# Side-chain replacements in a minibinder directed at a YraN family protein

The target is a YraN family protein from Chitinophagaceae, possibly a single domain of it. Its binding site spreads across several β-strands and their adjoining loops, with a helix at one side.

Target sequence: MQQSPFTEEKVELCVLNWLANSGYHLIRRNWQHCQDNVDIIATRANRLHFIGITTKKYPDTGLSCQGMTRKKILSILQASQQYLKCNPQWKEAVVDVLTVTLIREEPADCVLTRNIQMTY

Starting 73-residue minibinder: QKVSLSNDDGGPMSKNMTLEELKKALKRAYKILAALFKEADSGGDTPEVRARIKAVIRLIINLELLYNLRKPQ

The binder pairs a short N-terminal strand with Gln117 and Thr119 of the target and lays two helices over the site. All structures and binding changes described here are computational predictions, not experimental observations. Each mutant is built from, and compared with, the best design so far, called the incumbent.

## 1. Gln1 to Arg, Lys54 to Asp, Arg58 to Gln

This mutant ranks lower than the starting design and adopts a different pose. The binder's Arg58 forms a salt bridge with target Asp109 and packs against Val111, whereas Gln58 hydrogen-bonds to the backbone of target Ala93. Asp54 moves to target Asn115 and Gln117, and Arg1 loses the backbone hydrogen bond to target Arg70. Removing two positive charges near Asp109 and adding a negative one plausibly undermines the original placement.

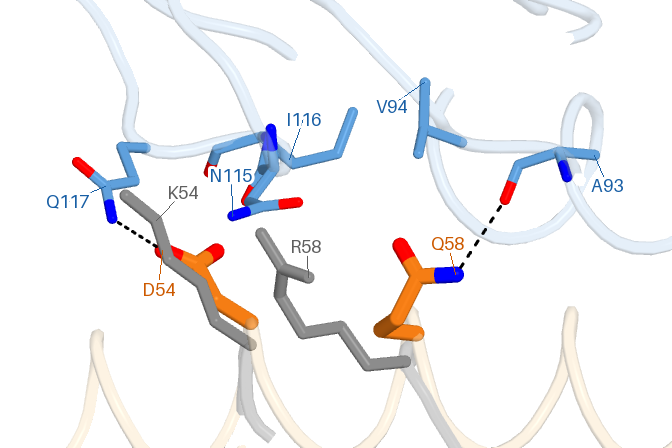
Lys54 to Asp and Arg58 to Gln near target Ala93, Asn115 and Gln117, with the old binder laid onto the new pose, old side chains gray, new ones orange and target residues blue. These views use one predicted model apiece and draw its polar contacts as dashes; the description keeps to bonds found in a majority of the models.

## 2. Leu5 to Tyr, Leu65 to Gln

The calculation disfavors this pair, and the pose shifts. Leu5 rests on target Thr113 and Ile116, but Tyr5 only grazes Arg114. Leu65 covers target Met68, Val97 and Thr113, of which Gln65 retains only the last. The binder's Val3 and Leu69 also lose packing. A polar amide probably suits this largely hydrophobic patch poorly, though either replacement could cause the shift.

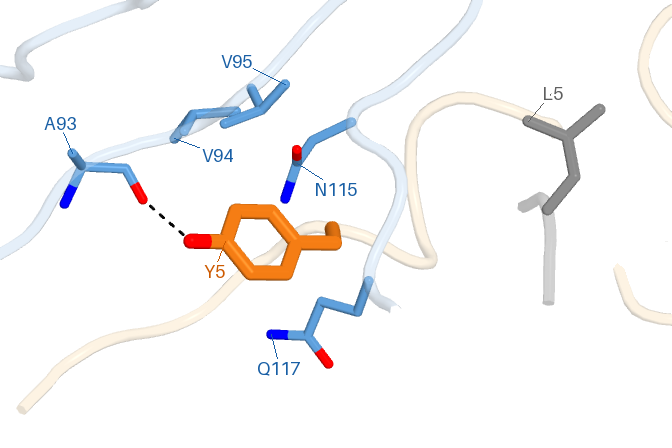
Leu5 to Tyr with target Val94, Asn115 and Gln117, the old binder laid onto the new pose.

## 3. Lys54 to Glu, Ile57 to Leu, Ile61 to Val

The mutant is predicted to bind worse. Leu57 keeps target Tyr58 and Ile103 but loses Thr101, suggesting that isoleucine's branching fits better. Val61 preserves the contacts with target Thr99 and Val111. Glu54 gives up a marginal contact with target Asp109, which may repel it.

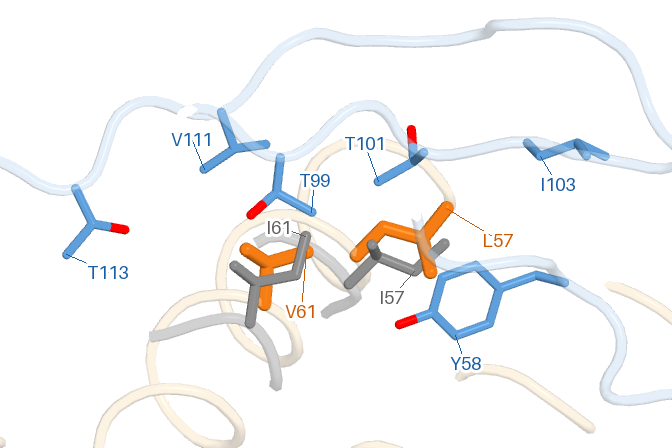
Ile57 to Leu and Ile61 to Val with target Tyr58, Thr99, Thr101, Ile103 and Val111.

## 4. Tyr30 to Ala, Leu33 to Ile, Ile61 to Leu

These replacements are computed to be unfavorable. Leu33 packs on target Tyr58 and Tyr30 brushes it, while neither successor makes a steady contact. Leu61 keeps target Thr99 and Val111 and adds Lys56. Uncovering the target's aromatic ring is therefore the likelier cost.

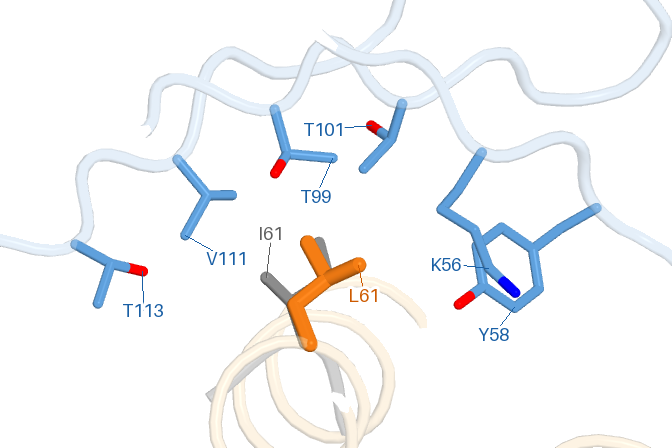
Ile61 to Leu with target Lys56, Thr99 and Val111.

## 5. Ser6 to Asn, Leu33 to Met, Ile61 to His

This combination ranks far lower, which the contacts alone do not explain. Met33 still packs on target Tyr58, and Asn6 remains peripheral. His61 retains target Thr99 and Val111 and even hydrogen-bonds to Thr113. Burying a polar ring in place of an aliphatic side chain may cost more than that bond returns.

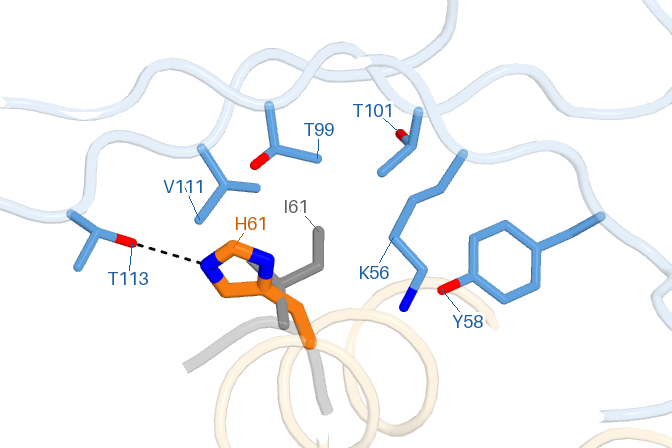
Ile61 to His with target Thr99, Val111 and Thr113.

## 6. Gln1 to Ser, Ser6 to Asn, Asp9 to Val

Predicted binding is essentially unchanged, so the starting design remains the incumbent. Ser1 keeps the backbone bond to target Arg70 and adds packing on Tyr120. Asn6 pairs with the backbone of target Asn115 and hydrogen-bonds to Gln117, while Val9 loses a faint contact with Arg114. Asn6 is tolerated here, which casts further suspicion on His61 in mutant 5.

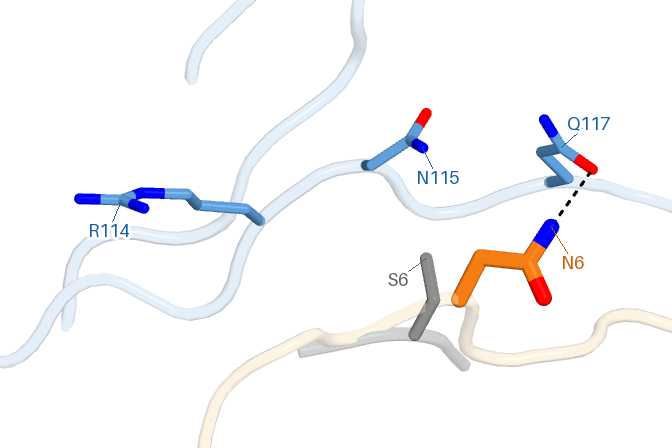
Ser6 to Asn with target Arg114, Asn115 and Gln117.

## 7. Gln1 to Asn, Arg58 to Lys

The mutant ranks about level with the incumbent and is not retained. Asn1 trades the backbone bond to target Arg70 for packing on Tyr120. Lys58 stays against target Val111 without the salt bridge to Asp109. That bridge thus seems dispensable, at least when a long, positive side chain remains.

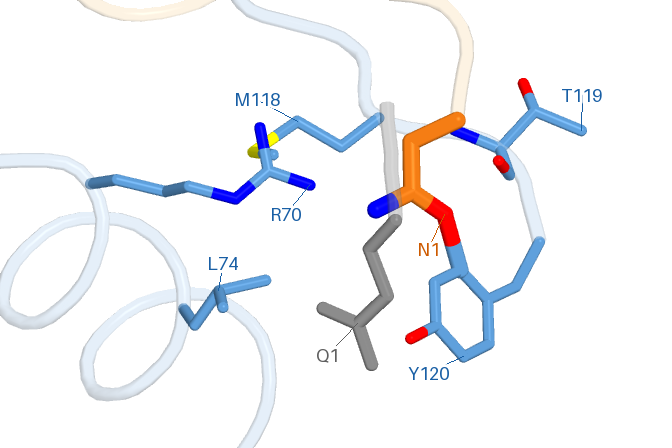
Gln1 to Asn with target Arg70, Met118 and Tyr120.

## 8. Gln1 to Leu, Lys2 to His, Pro47 to Ala

This mutant is predicted to bind better and becomes the incumbent, carrying all three replacements forward. Leu1 exchanges the bond to target Arg70 for packing on both Met118 and Tyr120, natural partners for a hydrophobic side chain. His2 preserves backbone pairing with target Thr119, and position 47 has no steady contact before or after. Elsewhere, the binder's Ser4 gains a hydrogen bond to target Gln117, and its Lys71 a backbone hydrogen bond to target Arg70. Leu1 is the most evident explanation, but it is not tested alone.

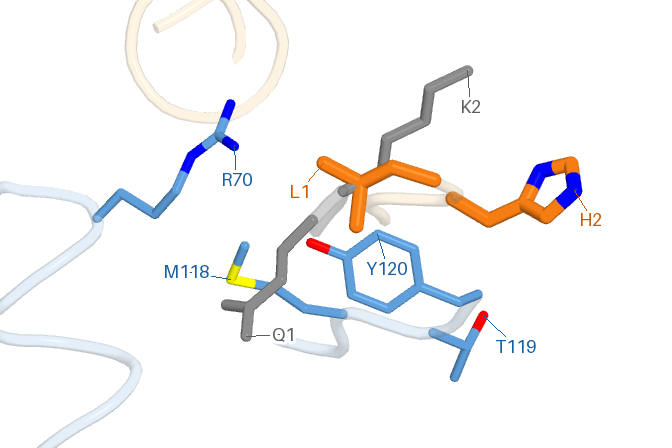
Gln1 to Leu and Lys2 to His with target Arg70, Met118, Thr119 and Tyr120, the old binder laid onto the new pose.

## 9. Val3 to Thr, Asn7 to Tyr, Ile57 to Val

The three replacements are expected to reduce affinity. Thr3 leaves target Met118 to hydrogen-bond with Arg70, and Tyr7 packs on target Thr113 and Ile116, the patch that Leu5 occupies in the incumbent. The binder's His2 and Ser4 lose their backbone pairing, and Leu1 loses target Met118. The shorter Val57 no longer reaches target Ile103. Both the unpaired strand and the thinner packing may contribute.

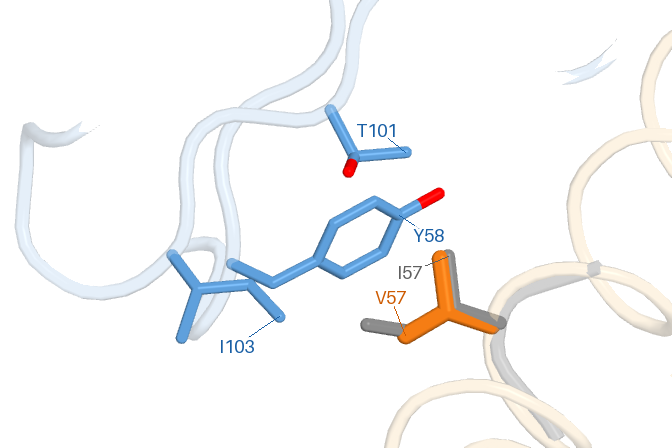
Ile57 to Val with target Tyr58, Thr101 and Ile103.

## 10. Ser6 to Thr, Asp8 to Glu, Ser14 to Asp

The calculation finds little difference, and the incumbent stands. Thr6 keeps the backbone bond to target Arg114 and also packs against it. Glu8 packs on target Leu112, which Asp8 only skims, and position 14 stays away from the interface. The extra surface contact appears to be worth little in this combination.

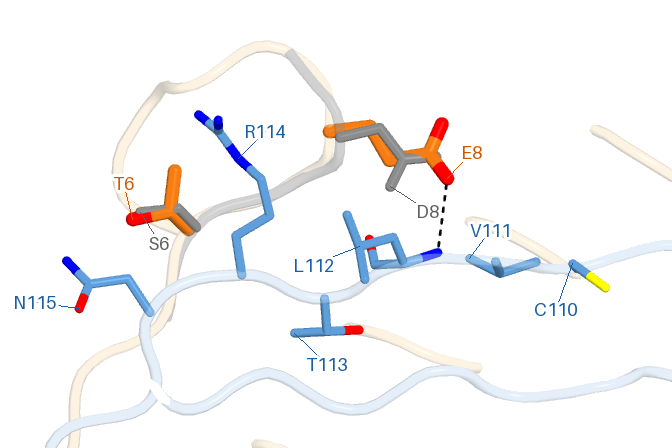
Asp8 to Glu and Ser6 to Thr with target Leu112, Thr113 and Arg114.

## 11. Leu5 to Arg, Ser6 to Tyr, Ile61 to Trp

This mutant is predicted to bind far worse. It cannot be placed on the target with confidence, so its contacts cannot be interpreted. Arginine puts a charge where Leu5 meets target Ile116, and tryptophan is probably too bulky for the space over target Thr99 and Val111. Tyr6 could also disturb the backbone bond to target Arg114.

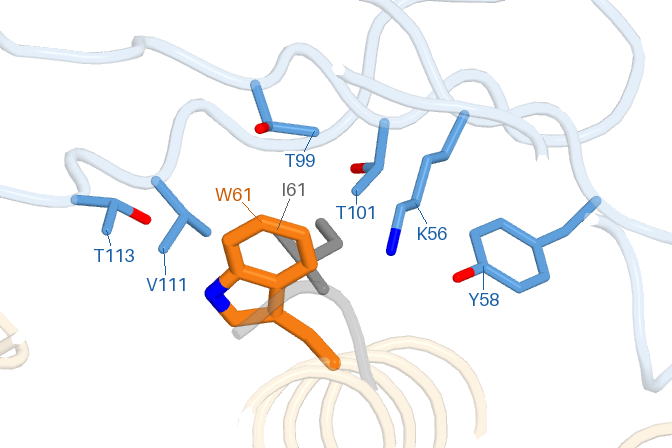
Ile61 to Trp with target Thr99, Thr101, Val111 and Thr113.

## 12. Leu5 to Asp, Leu33 to Gln, Phe37 to Leu

The calculation strongly disfavors this set, and the pose shifts. Phe37 spans target Tyr58, Pro59, Ile103 and Arg104, but Leu37 holds none of them. Gln33 scarcely meets target Tyr58, and Asp5 abandons Thr113 and Ile116. The binder's first three residues also lose contacts, and its Glu64 approaches the like-charged target Asp60. Hydrophobic anchoring seems to fail in two regions at once.

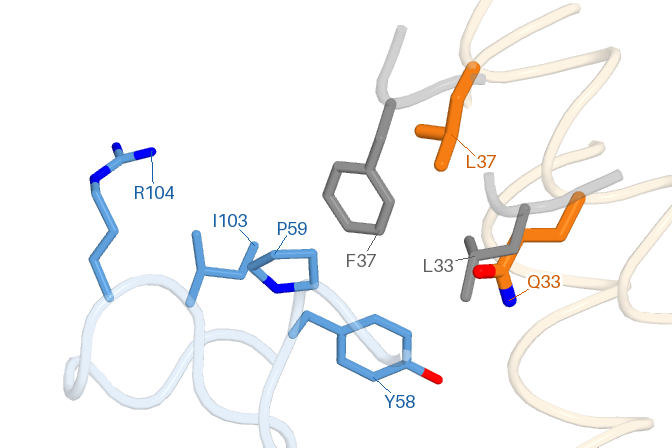
Phe37 to Leu and Leu33 to Gln with target Tyr58, Pro59, Ile103 and Arg104.

## 13. Arg70 to Glu, Lys71 to Ala

The pair ranks lower. In the incumbent, the binder's Arg70 lightly touches the target's Arg70, to which Lys71 makes a backbone hydrogen bond. Neither Glu70 nor Ala71 makes a steady contact, so the opposite charge yields no salt bridge. The binder's Ser4 also loses its additional bond to target Gln117. These small losses explain the result only tentatively.

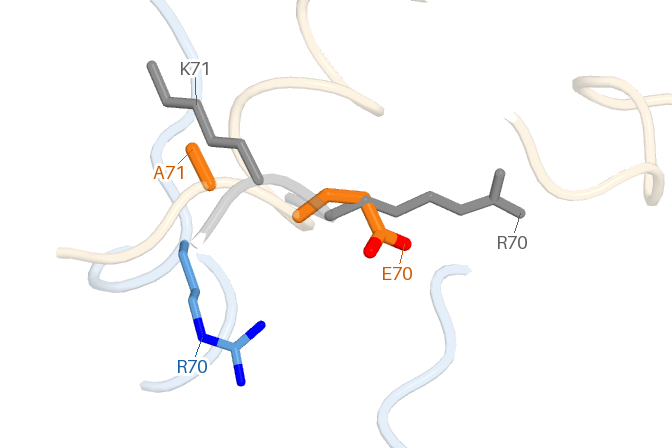
The binder's Arg70 to Glu and Lys71 to Ala, with the target's Arg70.

## 14. Asn7 to Thr, Asp8 to Glu

The calculation favors this mutant, which becomes the incumbent with both replacements. Thr7, like Asn7, only brushes target Leu112 and Arg114. Glu8 now packs on target Leu112, pairs with it backbone to backbone and makes a further hydrogen bond to its backbone, although Ser4 loses its additional bond to target Gln117. Glu8 forms no such bonds in mutant 10, so Thr7 may help by shaping the loop.

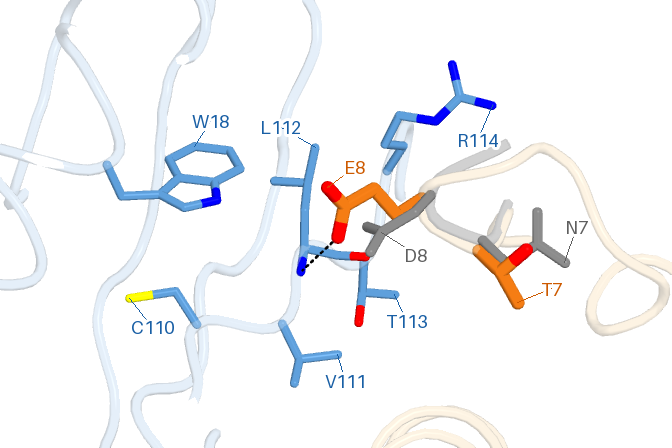
Asp8 to Glu and Asn7 to Thr with target Leu112, Thr113 and Arg114.

## 15. Ser6 to Thr, Ile61 to Val, Arg70 to Met

No clear change in affinity is predicted, and the mutant is not kept. Thr6 again adds packing on target Arg114, while the binder's Leu5 loses target Ile116. Val61 maintains target Thr99 and Val111, and Met70 only grazes the target's Arg70. Small gains and losses may cancel.

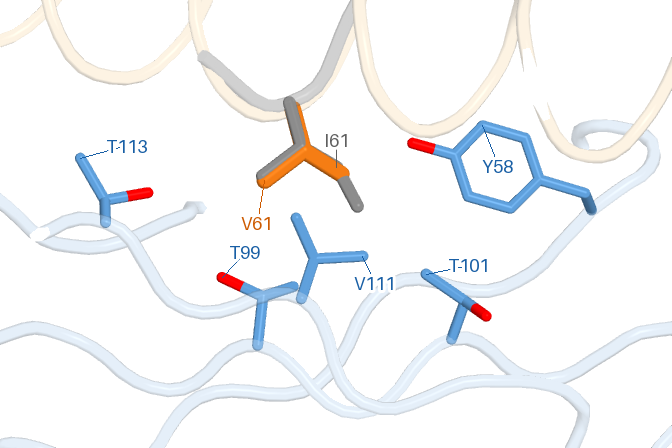
Ile61 to Val with target Thr99, Val111 and Thr113.

## 16. Tyr30 to Arg, Ile61 to Val

This mutant ranks alongside the incumbent without displacing it. Arg30 drops the faint contacts of Tyr30 with target Lys56, Tyr58 and Asp60, and Val61 again holds target Thr99 and Val111. The binder's Arg70 gains a backbone hydrogen bond to the target's Arg70. Tolerance of Val61 suggests that mutant 3 suffers from Leu57 or Glu54. Likewise, the apparent dispensability of Tyr30 points toward Ile33 or Leu61 in mutant 4.

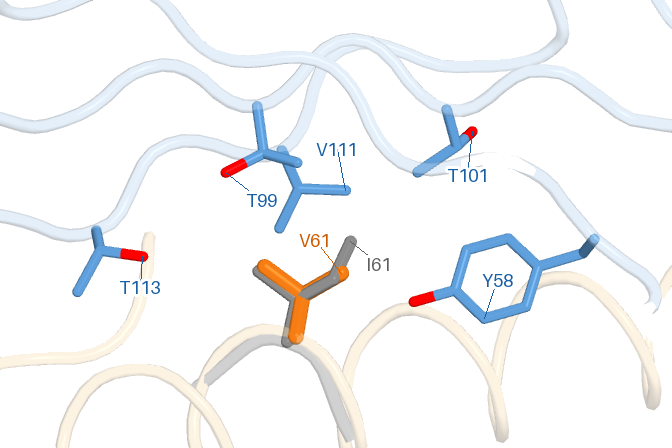
Ile61 to Val with target Tyr58, Thr99 and Val111.

## The resulting design and what the predictions favor

The best design is mutant 14, which ranks higher than the start and has a confidently predicted interface. It carries Gln1 to Leu, Lys2 to His, Asn7 to Thr, Asp8 to Glu and Pro47 to Ala.

Final sequence: LHVSLSTEDGGPMSKNMTLEELKKALKRAYKILAALFKEADSGGDTAEVRARIKAVIRLIINLELLYNLRKPQ

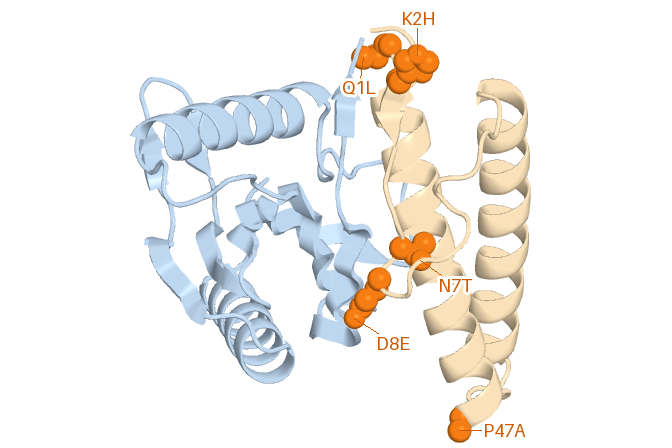
The final complex, with the target pale blue, the binder pale orange and side chains that differ from the start as orange spheres.

Because every mutant combines replacements, individual preferences remain inferences. The predictions favor an N-terminal segment bonded along the target's backbone at Thr119, Gln117, Arg114 and Leu112. Its hydrophobic anchors are Leu1 and Val3 on target Met118, and Leu5 on target Thr113 and Ile116. Thr7 and Glu8 are favored together.

On the binder's helices, the predictions favor retaining Leu33, aromatic Phe37 and Ile57 around target Tyr58 and Ile103, and Leu65 over target Met68 and Val97. Position 61 suits a compact, β-branched side chain, isoleucine or valine, while position 58 accepts arginine or lysine. The salt bridges from Asp41 to target Arg104 and from Glu64 to target Lys56 persist in the final design, though neither binder residue is varied.

The replacements to avoid, judging by the disfavored mutants, are polar or charged groups at the hydrophobic anchors, large rings at positions 5 and 61, a smaller side chain at 37, acidic residues at 54, and any change that unpairs the N-terminal strand.